Q: A phenylalanine sits in a loop of the target, a CdiI immunity protein from Gammaproteobacteria, with acidic residues on either side. How does a 77-residue minibinder meet that site?

The target sequence: MESYKLIKSVLGGIYGAQLGLDDEEAIAAFRKDLQHEPFRKGIETELKKAFGDESLSWEKLMDDCEVSFFETEEEAKSVAKEFLWDVVFPAD

The starting binder: QPEAQLSLEERRELYAIFNELKRRLQAAVNSADAIEAILREMERIVAEKGPAYAPIFSGAYAKYANLRDELRRRGVQ

In silico complex, binder last:
Amino acid sequence: MESYKLIKSVLGGIYGAQLGLDDEEAIAAFRKDLQHEPFRKGIETELKKAFGDESLSWEKLMDDCEVSFFETEEEAKSVAKEFLWDVVFPAD
Amino acid sequence: QPEAQLSLEERRELYAIFNELKRRLQAAVNSADAIEAILREMERIVAEKGPAYAPIFSGAYAKYANLRDELRRRGVQ
């Protein structure tokens, strides 16, 4: 939890810029991984914690995982919501 | 290893370049010649900027080189 290990694995392993996936391809790959129930539960737990964690910088995390460079924390968190939260917890 | 740290400004530049080229590749998916030109631009950037710029391009380069070859096998320009 403190390390957000599963979130980092998704950011670096699916959304990493060097992987060459476009956004829709990456989201589809993440959805496929979410079919594995232990993985889905772990990601859900981490996301609920991470999106409430005022000490977490999404700008720094996205850069550390080589996803992208963002000018502001607001931008980074908005993209993180699109790439992670909205995929795991979609509106019905 | 070419992962030697890029400065903040260099990383900003790198992602800006990569995102633009990726956008152009996505628009070029039906033209082998357009894809080829963009792949050659990636090569020129690495040659000019150094090997630390290469890893970010690797996945997109491989994916679109395969697409270019497939289009050419089908006779698409």

A: The binder's helix 1 lies against that residue, target F69, and helix 3 meets target A17, Q18 and E25. All structures and binding effects here are computed predictions, not measurements. Each round makes swaps in the parent sequence, meaning the best design so far.

Q: Is the G59→Y variant expected to bind less well than the starting binder?

A: Yes, weaker binding is predicted. Binder G59, in helix 3, makes a backbone-to-backbone hydrogen bond with target Q18. The tyrosine variant has no reliable bound model, perhaps because so close an approach leaves no room for a ring.

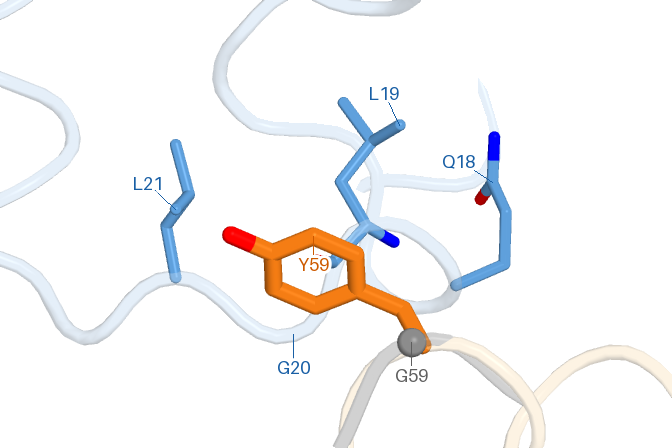
G59→Y overlaid on the earlier pose near target Q18, L19, G20 and L21, with the old residue gray, the new one orange and the target's residues blue. Only one of the repeated predictions is pictured each time, with dashes for its possible hydrogen bonds; the discussion ignores those that don't recur across predictions.

Q: Predict the consequence of K63→N for target engagement.

A: Probably weaker engagement. Binder K63, in helix 3, forms a salt bridge with target E25. Asparagine is shorter and uncharged, so it presumably cannot replace that pairing, and the variant's placement is uncertain.

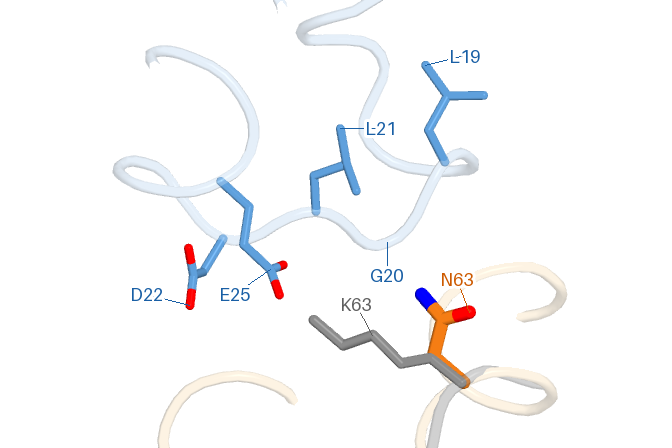
K63→N overlaid on the earlier pose near target G20, D22 and E25.

Q: Is F18→Q + S58→A predicted to make this a weaker binder?

A: Yes, it is predicted to be weaker. Binder F18 in helix 1 rests against target A17, while S58 in helix 3 only grazes target Q18. No dependable complex emerges. Losing a nonpolar contact is a plausible cause, but the two swaps cannot be judged separately.

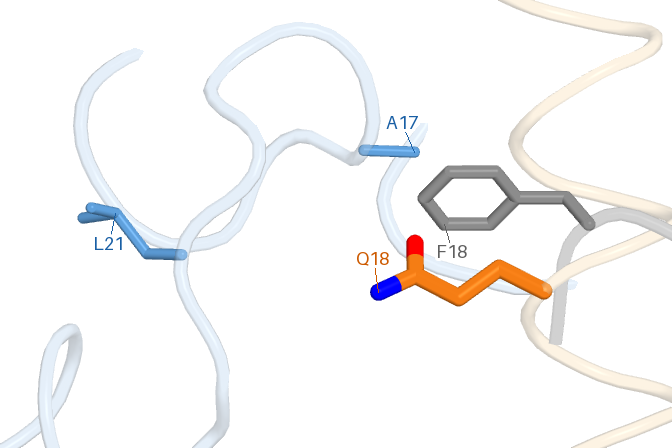
F18→Q beside target A17 and L21.

Q: Would the R12→G variant be expected to bind less well than the parent sequence?

A: Yes, weaker binding is expected. Binder R12, in helix 1, lies against target F69 and forms a salt bridge with target E71. Glycine has no side chain for either job, which may be why the binding mode is unresolved.

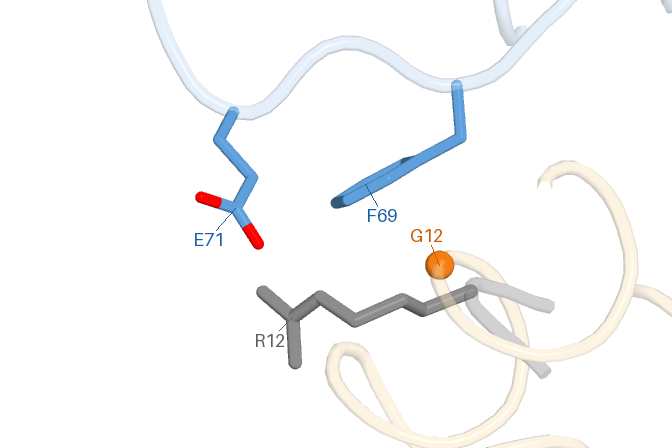
R12→G beside target F69 and E71.

Q: Predict what L8→K does to target engagement.

A: Probably stronger engagement, so K8 enters the parent sequence. Both leucine and lysine touch target F69 from this helix 1 position, and the contacts do not explain the gain. Possibly lysine's carbon chain preserves the packing while its charge suits the acidic surroundings.

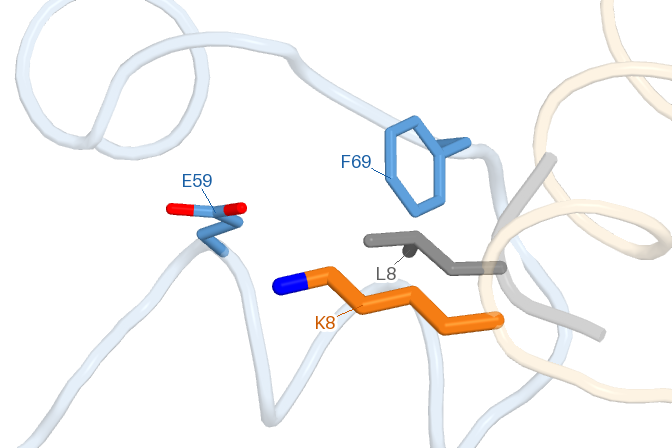
L8→K beside target E59 and F69.

Q: Does R12→W weaken predicted binding?

A: Yes, predicted binding is far weaker. Arginine's contacts with target F69 and E71 give way to a complex that cannot be placed reliably. Although tryptophan could in principle stack with phenylalanine, it offers the glutamate no positive charge, and its rigid bulk may fit poorly.

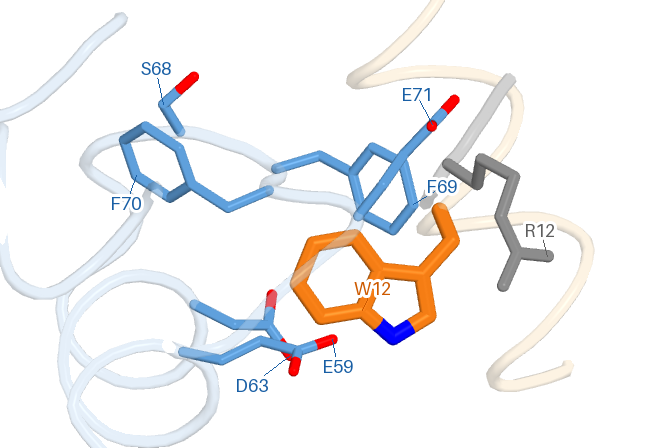
R12→W among target D63, S68, F69 and E71.

Q: Is the F18→H variant expected to bind less well than the parent sequence?

A: Yes, weaker binding is predicted. Histidine keeps the contact with target A17, and binder Y15 now reaches that alanine too, so no lost contact accounts for the decline. The alanine's methyl group may simply favor the more hydrophobic ring.

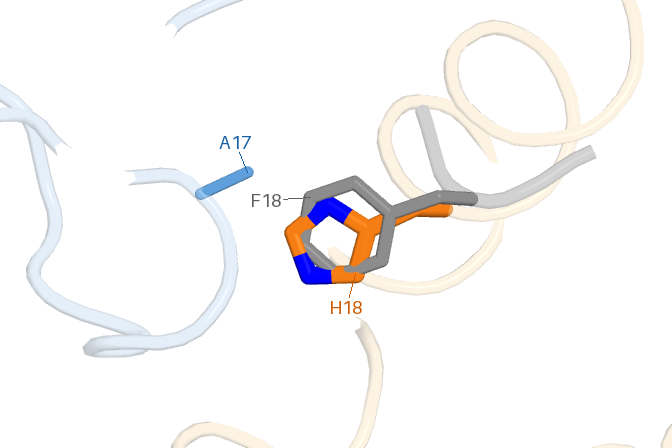
F18→H beside target A17.

Q: Predict the consequence of R11→Y + K22→H.

A: Probably much weaker engagement. In the parent's helix 1, R11 forms a salt bridge with target D63, and K22 hydrogen-bonds to the backbone of target L21. The variant finds no convincing bound arrangement. Removing positive charge opposite an acidic surface may be costly, though each swap's share is unknown.

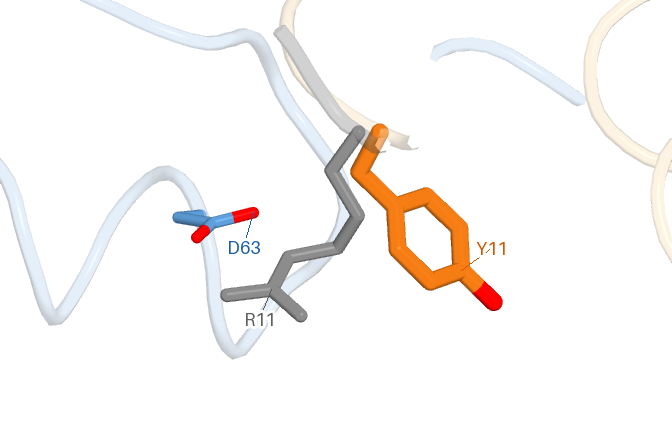
R11→Y overlaid on the earlier pose near target D63.

Q: Is R11→D predicted to make it a weaker binder?

A: Yes, weaker in the prediction. The salt bridge to target D63 goes, and the binder sits differently, with its new aspartate paired to target K5. Repulsion from target D63 may drive that shift, and the new pairing apparently does not compensate.

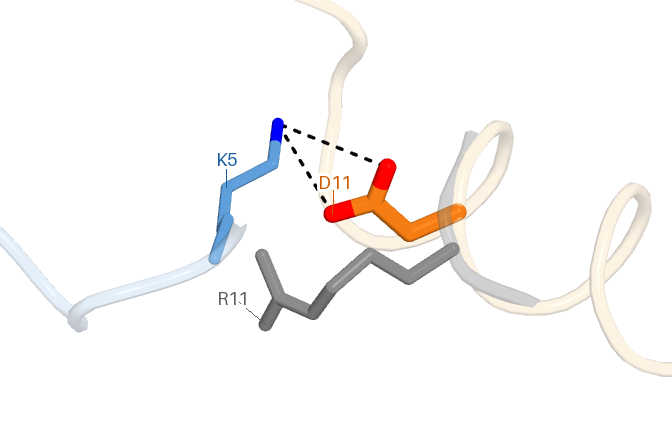
R11→D near target K5, with the old binder overlaid on the new pose.

Q: Would the E3→V + K22→F variant be expected to bind less well than the parent sequence?

A: No, far better binding is predicted, and both swaps are carried forward. Binder position 22 trades its hydrogen bond to the backbone of target L21 for a ring lying across target G20, L21 and D22. Binder K63 also gains a hydrogen bond to the backbone of target G20. In a binder loop, E3 has no steady partner, whereas V3 brushes target E66. Broader packing and the removal of a negative charge could both help, and this round does not separate them.

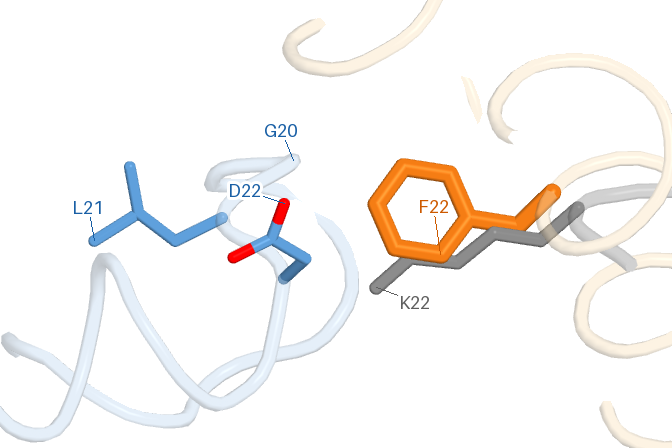
K22→F beside target G20, L21 and D22.

Q: Predict how R12→I affects engagement.

A: Probably weaker engagement. Isoleucine still touches target F69 but loses the salt bridge to target E71, and binder Y15 loses its hydrogen bond to the backbone of target E66. Together with glycine and tryptophan, this suggests the position needs charge as well as packing.

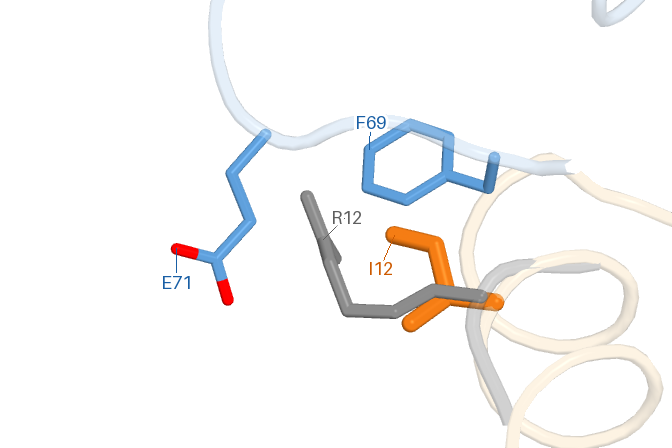
R12→I beside target F69 and E71.

Q: Does F22→K + V29→P weaken predicted binding?

A: Yes, computed binding is far weaker. Binder position 22 gives up its spread over target G20, L21 and D22 and returns to the backbone hydrogen bond with target L21. Binder position 29, in a loop, has no lasting target contact with either residue. The result fits a valuable F22, but proline might also distort the binder.

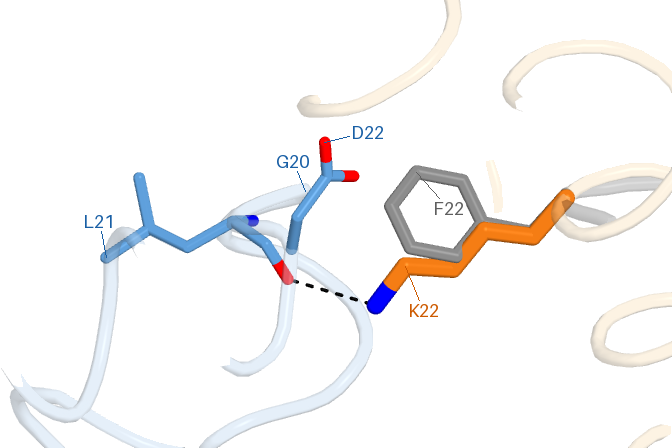
F22→K beside target G20, L21 and D22.

Q: Would poorer binding be expected from Y15→A?

A: Yes, much poorer binding is predicted. Binder Y15, in helix 1, lies along target E66, V67, S68 and F69 and hydrogen-bonds to the backbone of that glutamate. Alanine is probably too small to cover this loop, and the variant has no trustworthy docked position.

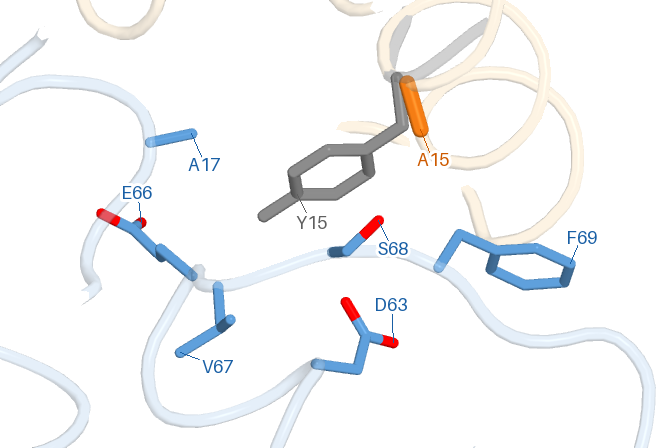
Y15→A overlaid on the earlier pose near target E66, V67, S68 and F69.

Q: Predict the consequence of P55→Y for target engagement.

A: Probably much stronger engagement, and Y55 joins the parent sequence. Proline at this helix 3 position hardly reaches target Q18, while tyrosine rests against it and hydrogen-bonds to target E66. Binder N19 gains a hydrogen bond to target S68, although binder Y15 loses its backbone bond to target E66 and its contact with target V67. A long ring with a polar tip seems well suited to bridging these two stretches of the target.

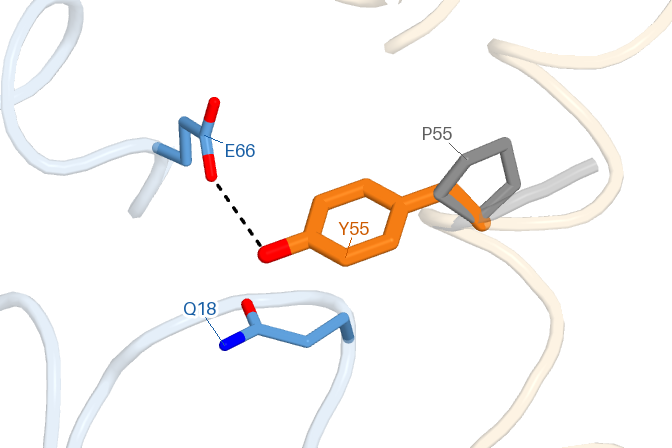
P55→Y beside target Q18 and E66.

Q: Is R11→N predicted to make this a weaker binder?

A: Yes, it is modelled as weaker. Arginine both lies against target D63 and forms a salt bridge with it, whereas asparagine offers only a hydrogen bond. Binder Y55 gains packing with target E66, but binder Y15 loses it, and binder N19 lets go of target S68. A short neutral donor seems a poor substitute for arginine's reach and charge.

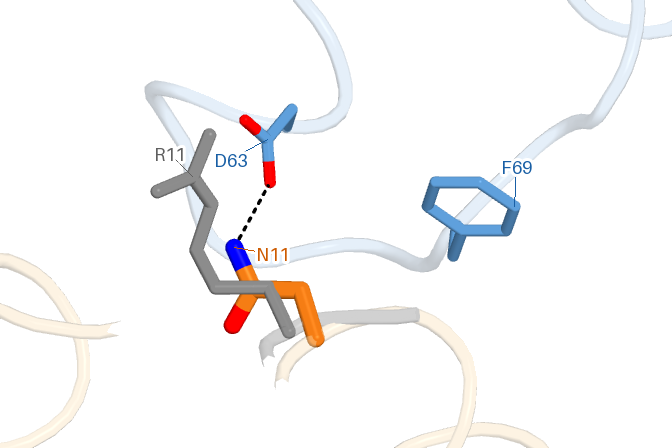
R11→N beside target D63 and F69.

Q: Is the A60→H variant expected to bind less well than the parent sequence?

A: Yes, weaker binding is expected. Binder A60, in helix 3, just skims target G20. Histidine presses against that glycine and hydrogen-bonds to the backbone of target A17, and binder Y55 adds packing with target E66. However, binder F22 loses contact with target G20 and L21, so the larger residue may displace something more useful than it adds.

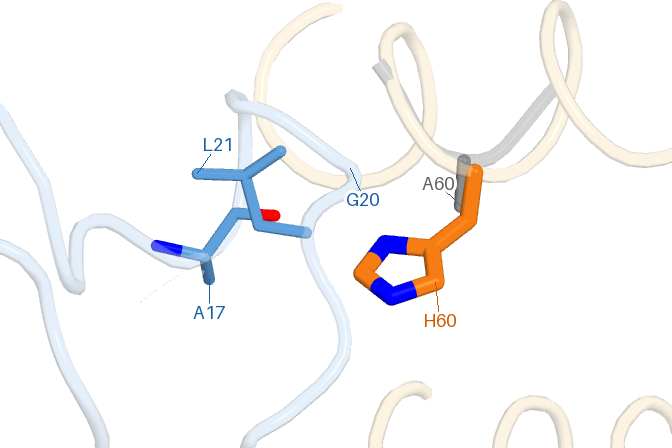
A60→H beside target A17, G20 and L21.

Q: Predict the effect of I56→E on engagement.

A: Probably far weaker engagement. Binder I56, in helix 3, makes a nonpolar contact with target A17. Glutamate instead hydrogen-bonds to the backbone of target Q18 and sits against target E66, which loses its hydrogen bond with binder Y55. Bringing like charges together probably outweighs the new bond.

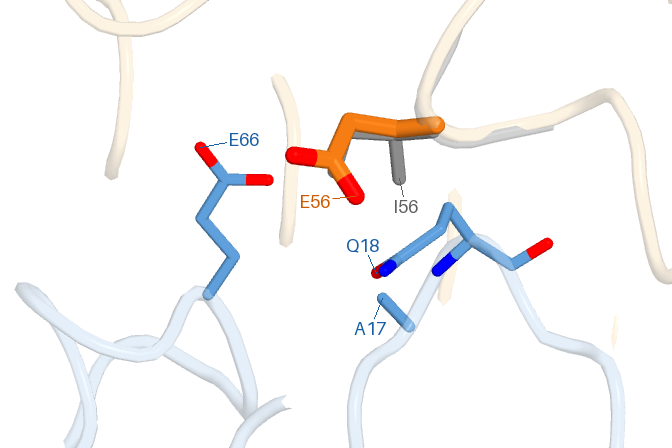
I56→E beside target A17, Q18 and E66.

Q: Does K63→Y weaken computed binding?

A: Yes, weaker binding is predicted. Lysine supplies a salt bridge to target E25 and a hydrogen bond to the backbone of target G20, while tyrosine makes only glancing contact with the glutamate. As with asparagine, the missing charged tip is the likely cause.

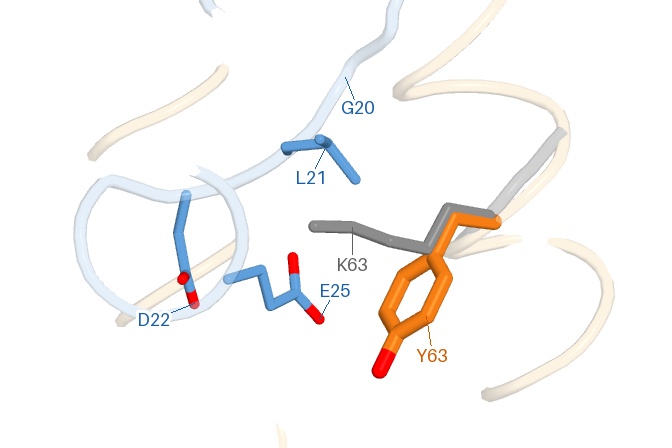
K63→Y beside target G20, L21, D22 and E25.

Q: Which design comes out best overall?

A: The one carrying E3→V + L8→K + K22→F + P55→Y. It is predicted to bind far better than the start, and its interface is modelled with confidence.

Its sequence: QPVAQLSKEERRELYAIFNELFRRLQAAVNSADAIEAILREMERIVAEKGPAYAYIFSGAYAKYANLRDELRRRGVQ

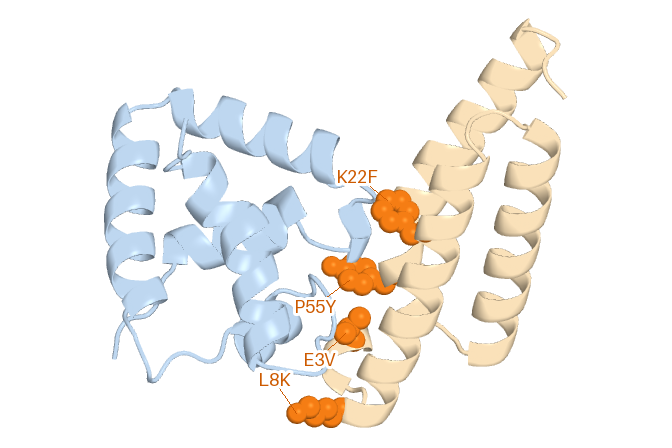
The whole final complex, with the target pale blue, the binder pale orange and the side chains that differ from the start as orange spheres.

Q: What does this target want from a binder?

A: The predictions favor long, positive side chains facing its acidic residues: binder R11 at target D63, R12 at target E71 and F69, and K63 at target E25. They also prefer lysine to leucine at binder position 8, beside target F69.

They favor aromatic rings over the rest of the site, with binder Y15 along target E66, S68 and F69, and binder Y55 between target Q18 and E66. Binder F22 covers target G20 to D22, though its support comes only from paired swaps, as does that for binder V3. Target A17 appears best served by the hydrophobic F18 and I56 of the binder, and the small binder residues G59 and A60 seem to let helix 3 approach closely.

The predictions disfavor removing the salt-bridging charges, placing acids near target D63 or E66, trimming binder Y15 to alanine, and adding bulk at binder positions 59 and 60. They also caution against trading existing packing or a salt bridge for a new hydrogen bond alone.